Side-chain replacements in a minibinder against a pentapeptide repeat protein

Target, a pentapeptide repeat-containing protein from Chloroflexota (possibly a single domain of it): MVEQYHLDILQKGIDEWNQWRQEHHSIQPDFTGADFRSVRLRRVNLAGARLNCADFSGADLGESLLNQADFSEANLSRANLISADLQGANLIAAILIDANLSEAILSEAILIDADLRGAILTGAEVTGTNFSGANFIDADLGDIDLSRANIEGARLSKQRAGIDIEDLDE

Starting binder, 69 residues: RRRPGRRREYSEESKREIYRLGREMVDQGLTNEQISALFAIVPNAPDSVSEAEAIRRMAEASERVVAAR

In silico complex, binder last:
């Protein structure tokens, strides 16, 4: 559940929130299930925050610090995550349909069963990323090196040279 | 290891429990390799095993990994 105290601070603006985070780095923000649809959160520091089941559809999280955050089952459809730091984040079963993850850092992130249909991953860093069971139908992978990631059971629109993935049933 | 055929579709209640277990695994600090192995238990369960039993096996295995640390 959203902790109202944390929400009140965030509503003062990103700079105020980020300063509070620096001063209280041991406190884990809790925005479980929060409604952040279409909000502007560029460069926000939500590292390590509890964001499971939160709705970020259409939100702007560009250049944000999201490392180690819990986004499990969150809705990130159409979110702007360009250059976001998601290192080690929990994105299990997250909805990322049409999200823009260009140049995002996904190193060691867990995207088991994530829905990435139509997502843009051009330039993303995926070393050690767990995409097991993720749905990449219509995703734009650019030249990312999936050989450094776990794609067991992932669904792709078409086979690429050097990568054997089950054909999609669509 | 790829499974033959299509992945089994689970009820929304079962999915919720599977992902709750996944979040607990992350909160407990299990490694990416441990989490992948535990998540494989449900889709790799024999067809004779119910959804509920496969999920119980996942939960029990997770508890053993936590206890062994």
């Amino acid at each position: 559940m959203v902790e109202q105290y944390h929400l009140d601070i965030l509503q003062k603006g990103i700079d105020e929130w980020n300063q509070w985070r620096q001063e209280h780095h041991s406190i884990q923000p809790d925005f479980t299930g929060a409604d952040f649809r279409s909000v502007r959160l560029r460069r926000v520091n939500l590292a390590g925050a509890r964001l499971n089941c939160a709705d970020f559809s259409g939100a702007d999280l560009g250049e944000s610090l999201l490392n180690q955050a819990d986004f499990s089952e969150a809705n990130l459809s159409r979110a702007n995550l360009i250059s976001a730091d998601l290192q080690g984040a929990n994105l299990i079963a997250a909805i990322l349909i049409d999200a823009n993850l260009s140049e995002a850092i996904l190193s060691e992130a867990i995207l088991i069963d994530a829905d990435l249909r139509g997502a843009i991953l051009t330039g993303a860093e995926v070393t050690g990323t767990n995409f097991s069971g993720a749905n990449f139908i219509d995703a734009d992978l650019g030249d990312i090196d999936l050989s450094r990631a776990n794609i067991e059971g992932a669904r792709l629109s078409k086979q690429r040279a050097g990568i054997d993935i089950e054909d999609l049933d669509e | 290891r790829r499974r033959p055929g299509r992945r089994r579709e689970y009820s929304e209640e079962s999915k919720r429990e599977i992902y709750r277990l996944g979040r607990e695994m992350v909160d407990q600090g299990l490694t990416n390799e441990q989490i992948s192995a535990l998540f494989a238990i449900v889709p790799n369960a024999p067809d004779s095993v119910s959804e509920a039993e496969a999920i119980r096996r996942m939960a029990e295995a997770s508890e053993r990994v936590v206890a062994a640390r």

The site lies in the target's loops, where hydrophobic Ile92, Ile110 and Ile112 sit among asparagines and acidic residues such as Asp70, Glu73, Glu108 and Asp113. The starting binder meets it with helices 1 and 2, which follow an arginine-rich N-terminal loop. All structures and binding effects described here are computed, not measured.

Each design is made from, and compared with, the best so far, called the working design. All replacements are in the binder.

Design 1. R6F, Y19F and N32D alter the starting binder. Loop residue Arg6 has no steady partner. Tyr19 in helix 1 lies against target Glu73, Ile92 and Ala93 and hydrogen-bonds to Asp113, while Asn32 in helix 2 rests on target Ile110 and bonds to the Gly128 backbone. The result is a large predicted loss, with no reliable binding mode. Removing the tyrosine hydroxyl or placing an acid beside the target's backbone could each be responsible.

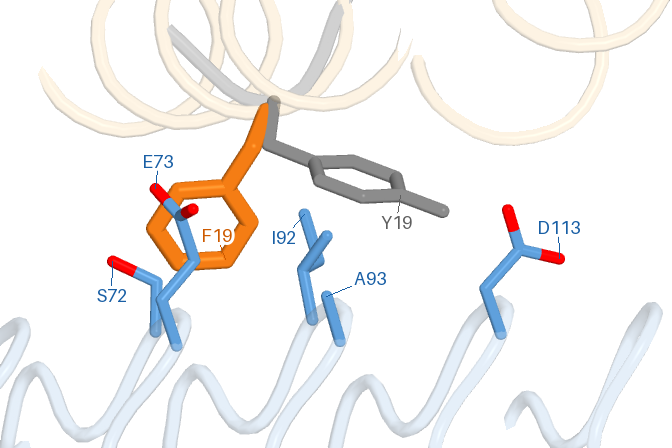
Y19F, laid onto the earlier design's pose, near target Glu73, Ile92 and Asp113, with the old side chain gray, the new one orange and target residues blue. Throughout, dashed lines are the polar contacts of just the one model drawn; the description keeps to bonds found in a majority of the models.

Design 2. R6T comes with D27Y and I35T. Asp27 in helix 1 forms a salt bridge with target Arg50 but lies near like-charged Asp70, and Ile35 in helix 2 grazes target Ile110 and Ile112. A predicted loss follows. The binder shifts, Thr35 settles against target Ile112, Thr6 brushes Glu170 and Tyr27 finds no lasting partner. The lost salt bridge or the smaller, more polar residue at 35 may contribute.

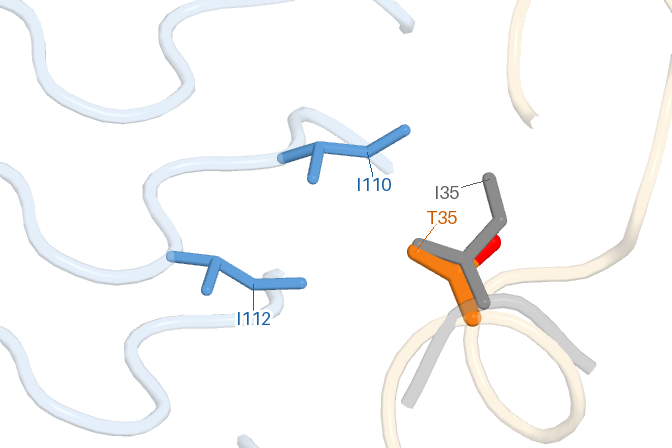
I35T beside target Ile110 and Ile112.

Design 3. N32Q lengthens the amide that meets target Ile110 and Gly128, and P43N replaces a helix 2 proline with no steady contact. The pair gives a predicted gain and becomes the working design. Gln32 keeps the earlier contacts and adds hydrogen bonds to the target's Glu108 backbone and Asn130, while binder Arg23 gains one to target Ser72. Longer reach is a plausible reason, although Asn43, which makes no contact, might help the helix.

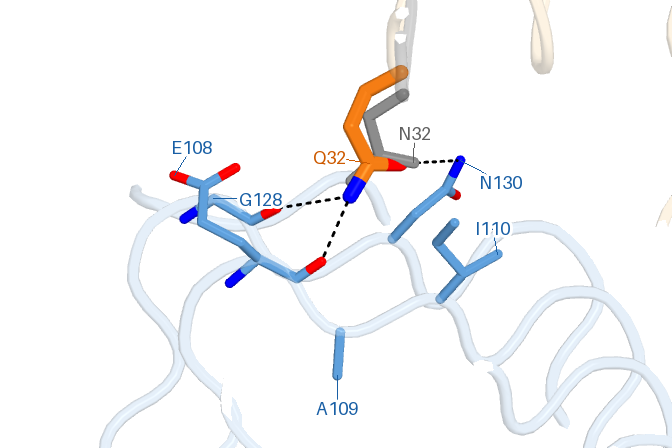
N32Q among target Glu108, Ile110, Gly128 and Asn130.

Design 4. G22W enlarges a helix 1 glycine that just reaches target Ile92, and Q32E turns the hydrogen-bonding amide into an acid. The predicted loss is large, and the binder cannot be placed with confidence. Tryptophan may not fit, and glutamate cannot donate hydrogen bonds to backbone carbonyls.

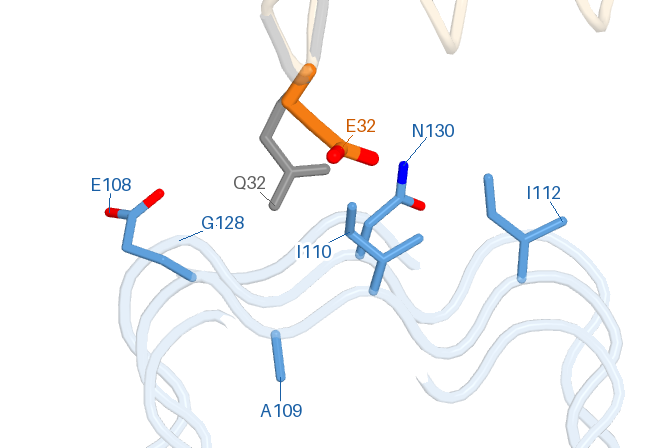
Q32E, laid onto the earlier design's pose, near target Glu108, Gly128 and Asn130.

Design 5. R7N replaces a loop arginine that pairs with target Asp113 and lies on Gly133. V26L enlarges the helix 1 valine resting on target Asn90. Together they bring a large predicted loss and no dependable pose, perhaps through the missing salt bridge or crowding by leucine.

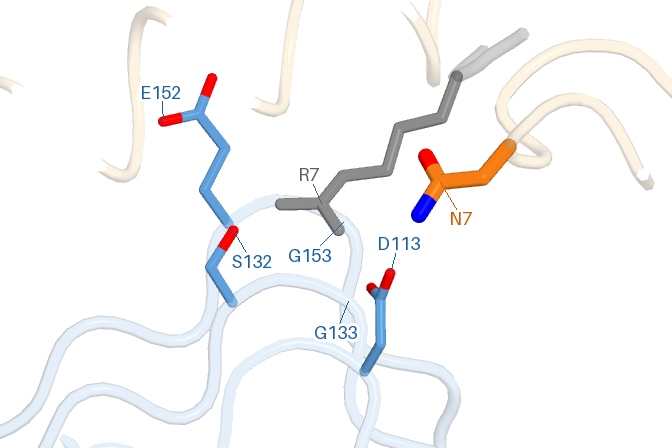
R7N near target Asp113, Ser132 and Gly133.

Design 6. Q32D puts a short acid in place of the amide bonded to the target's backbone, and F39S removes the helix 2 ring covering target Ile92 and Ile112. A large loss is predicted, with the placement unresolved. Lost hydrogen bonds and uncovered hydrophobic surface are both likely costs.

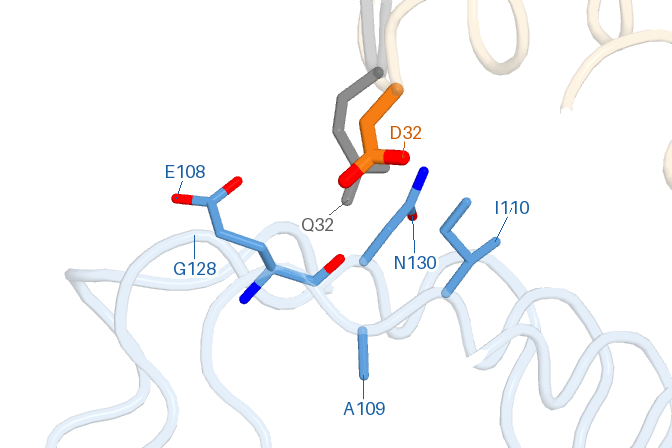
Q32D, laid onto the earlier design's pose, near target Glu108, Ile110 and Gly128.

Design 7. R6E reverses a charge close to target Arg155, E13A changes a helix 1 residue without steady contacts, and S36G removes the helix 2 hydroxyl bonded to target Asn130. This design shows a predicted loss. Glu6 and Ala13 have no partners, and Gly36 only skims target Ile112 and Asn130. Binder Gln32 engages Asn130 more closely but releases the Glu108 backbone. Glycine is the likeliest cause, since it gives up a hydrogen bond and tends to weaken helices.

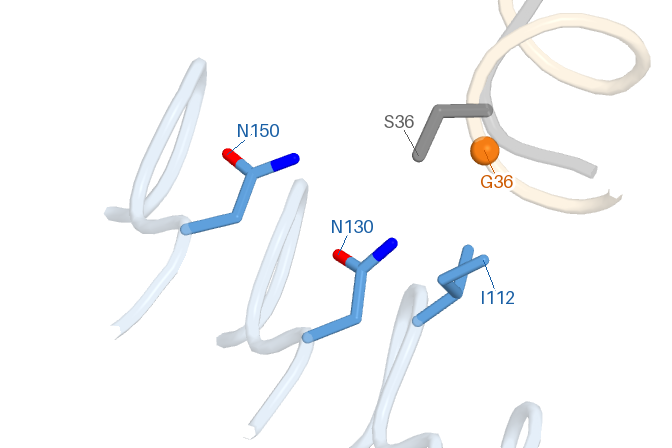
S36G beside target Ile112, Asn130 and Asn150.

Design 8. R6S and R7S remove the arginines near target Arg155 and Asp113, respectively, and F39M replaces the ring over target Ile92 and Ile112. The outcome is a large predicted loss. Neither serine holds the target, Met39 reaches only Ile92, and binder Gln32 moves its bond from Asn130's side chain to its backbone. The missing Arg7 salt bridge and reduced hydrophobic cover may both matter.

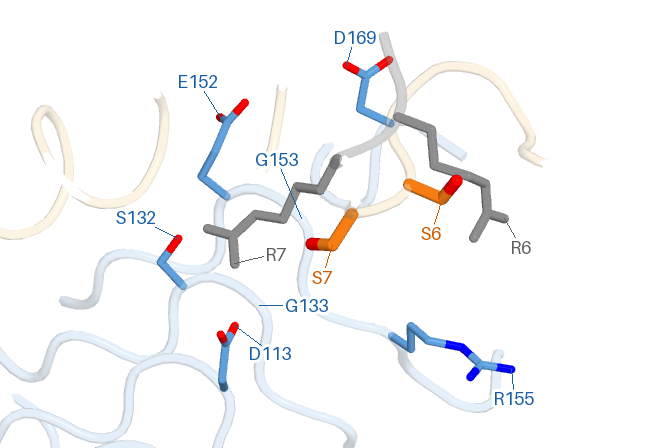
R7S and R6S near target Asp113, Glu152 and Arg155.

Design 9. R6N again changes the neighbor of target Arg155. In helix 1, R16F replaces an arginine grazing target Glu73, and Y19L replaces the ring spanning target Glu73, Ile92, Ala93 and Asp113. No credible complex emerges, a large predicted loss. Leucine offers neither a flat ring nor a bond to Asp113, though the accompanying replacements may share responsibility.

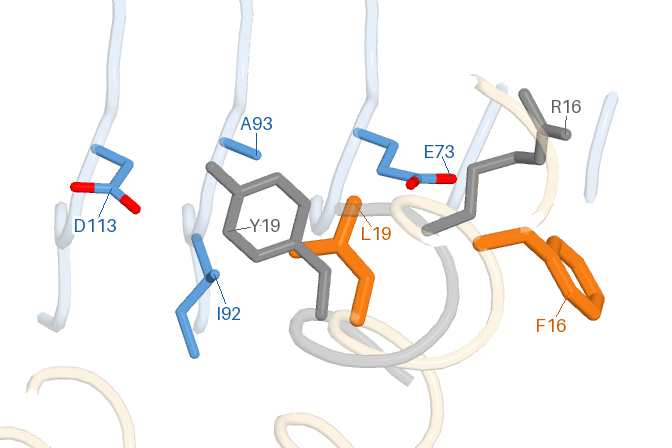
Y19L and R16F near target Glu73, Ile92 and Asp113.

Design 10. R6E, near target Arg155, is paired with S36N at the contact with target Asn130. Predicted binding is essentially unchanged, and the working design stays. Asn36 preserves the hydrogen bond, Glu6 has no steady partner and binder Phe39 slips off target Ile92. Comparison with design 7 suggests that a hydrogen-bonding side chain at 36 is useful.

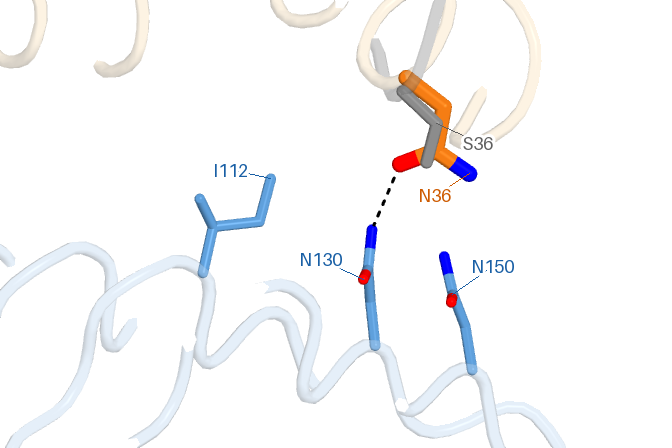
S36N beside target Ile112, Asn130 and Asn150.

Design 11. R3H changes a loop residue brushing target Glu166, and Y19N removes the ring beside target Ile92. R23S shortens a helix 1 arginine that lies along target Asn52 and Asp70, bonds to Ser72 and pairs with Glu73. The combination incurs a large predicted loss and has no trustworthy pose. The short residues at 19 and 23 probably cannot span these contacts.

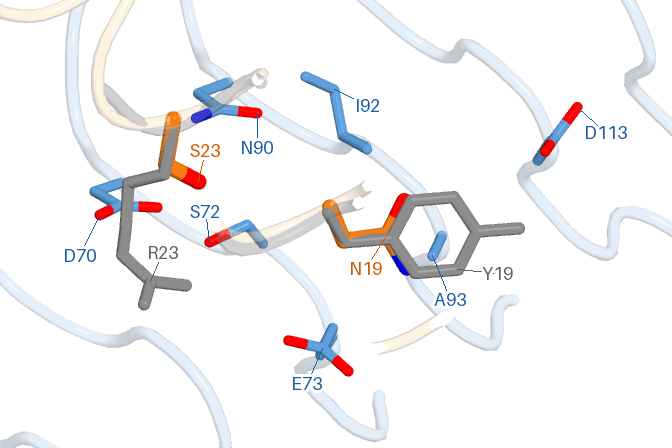
R23S and Y19N, laid onto the earlier design's pose, near target Asp70, Glu73, Ile92 and Asp113.

Design 12. E13A, D27Y and S36N are combined. Glu13 has no steady partner, Asp27 sits near like-charged target Asp70, and Ser36 bonds to target Asn130. A predicted gain makes this the working design. Asn36 keeps the bond, Ala13 and Tyr27 make no lasting contacts, and binder Phe39 leaves target Ile92. Removing two acids may ease repulsion from this acidic surface. However, each of these replacements has appeared in a design without a gain, so none earns individual credit.

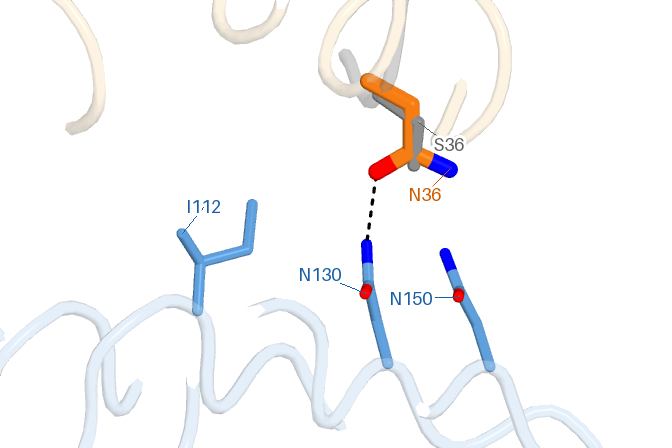
S36N with target Ile112, Asn130 and Asn150.

Design 13. R3V, R7E and R23K replace three arginines. Arg3 now pairs with target Asp167. Arg7 pairs with target Asp113 and bonds to Ser132 and the Glu152 backbone, and Arg23 bridges target Ser72 and Glu73. The predicted loss is large, leaving the binding mode uncertain. Glu7 would face another acid, and lysine may not reproduce arginine's spread of hydrogen bonds.

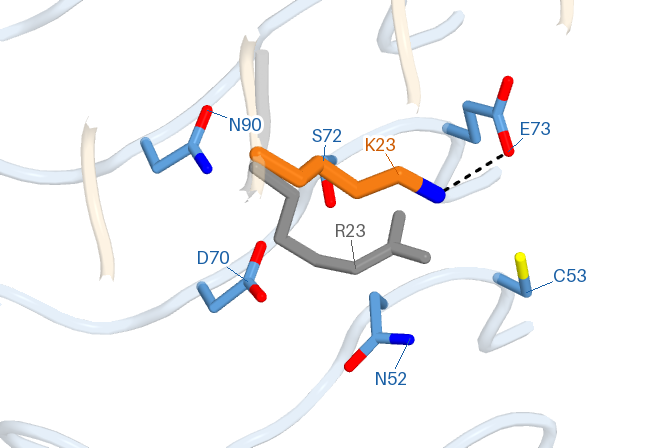
R23K near target Asp70, Ser72 and Glu73.

Design 14. R6P replaces an arginine now paired with target Asp167, Y19K replaces the ring bonded to target Asp113, and Q32N shortens the amide reaching target Glu108 and Asn130. Prediction gives a large loss and no settled placement. Because the starting binder docks with Asn32, suspicion falls more on Lys19 or on proline's restriction of the loop.

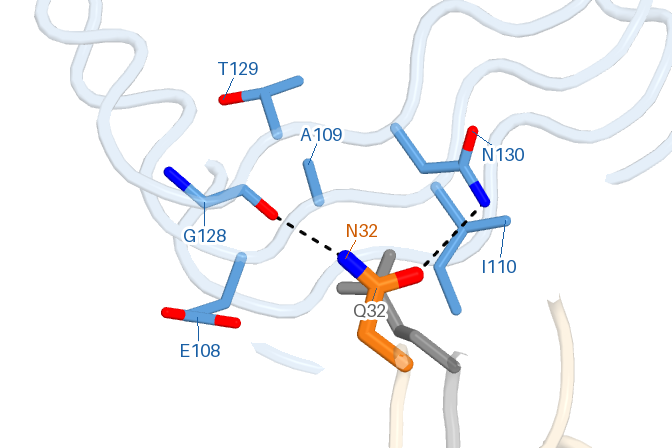
Q32N near target Glu108, Gly128 and Asn130.

Design 15. R7N and Y19K change two residues that both hold target Asp113. A large predicted loss results, without a convincing pose. Lysine's charge might suit the nearby acids, but it apparently cannot make up for losing the ring and the arginine together.

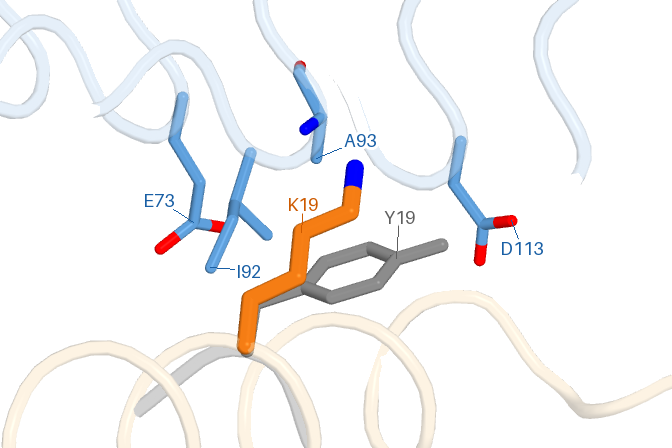
Y19K, laid onto the earlier design's pose, near target Glu73, Ile92 and Asp113.

Design 16. R3N and R6M remove the loop's salt bridges to target Asp167. There is no appreciable predicted gain or loss, and the working design is retained. Neither new residue makes steady contact, while binder Phe39 regains target Ile92. These peripheral salt bridges seem to add little, or the regained packing offsets their removal.

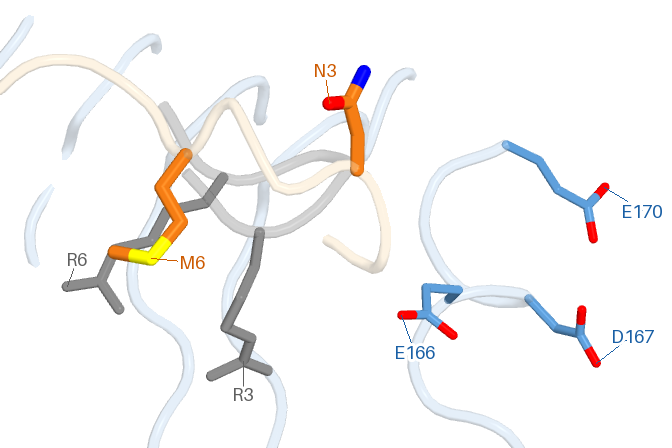
R6M and R3N near target Glu166, Asp167 and Glu170.

Design 17. V26A trims the contact with target Asn90, and N36D places an acid at the hydrogen bond to target Asn130. The design suffers a large predicted loss, and its docking is unreliable. A gap at 26 or added negative charge at 36 could explain this.

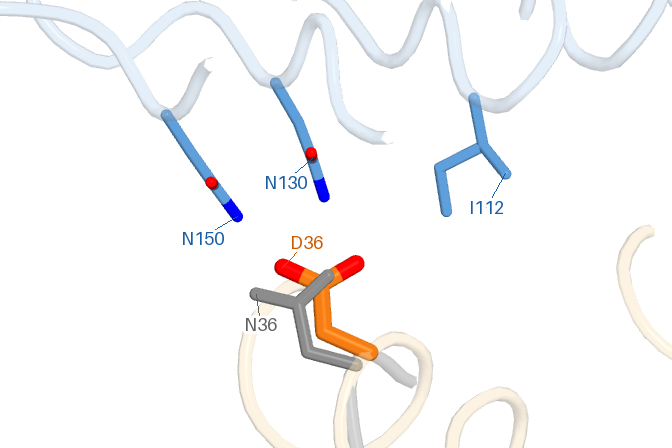
N36D, laid onto the earlier design's pose, near target Ile112, Asn130 and Asn150.

Design 18. R6Q removes a salt bridge to target Asp167, and R23A truncates the arginine engaging target Asn52, Asp70, Ser72 and Glu73. The effect is a large predicted loss. Gln6 has no steady partner, Ala23 only grazes the surface and binder Val26 picks up target Ile110. Since other replacements of Arg6 are tolerated, losing Arg23 is the probable cause.

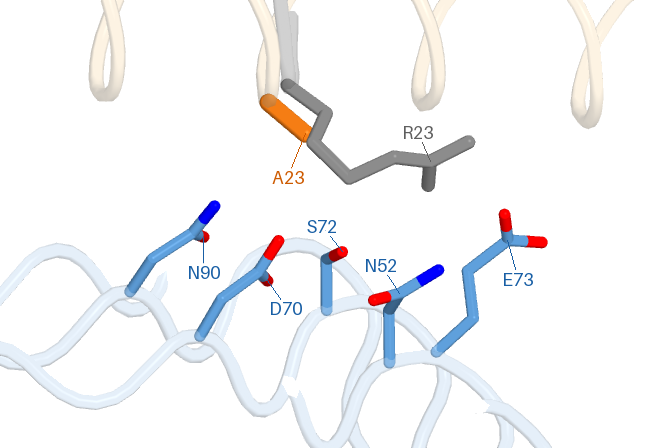
R23A near target Asn52, Asp70, Ser72 and Glu73.

Design 12 is the best overall. It carries E13A, D27Y, N32Q, S36N and P43N, and shows a large predicted gain over the start with a confidently modelled interface.

Final binder: RRRPGRRREYSEASKREIYRLGREMVYQGLTQEQINALFAIVNNAPDSVSEAEAIRRMAEASERVVAAR

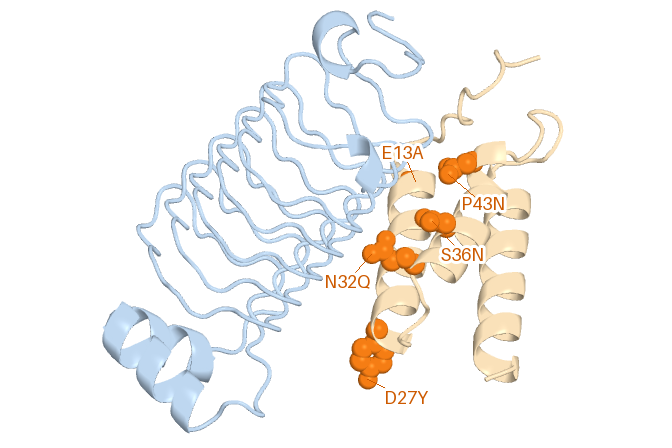
The final complex, with the target pale blue, the binder pale orange and side chains that differ from the start as orange spheres.

The predictions favor a binder that covers the target's isoleucines and donates hydrogen bonds to the acids and backbone around them. In helix 1, they favor Tyr19 against target Ile92 and Asp113, Arg23 at target Ser72 and Glu73, and a compact valine at 26 against target Asn90. In helix 2, they favor glutamine at 32 to reach the target's backbone, serine or asparagine at 36 for target Asn130, and Phe39 over target Ile112. In the loop, Arg7 at target Asp113 appears more important than Arg3 or Arg6.

The predictions disfavor acids at binder positions 7, 32 and 36, bulk at 22, glycine at 36, and removal of the tyrosine, phenylalanine or key arginines. Because every design combines replacements, these preferences for individual positions remain inferences.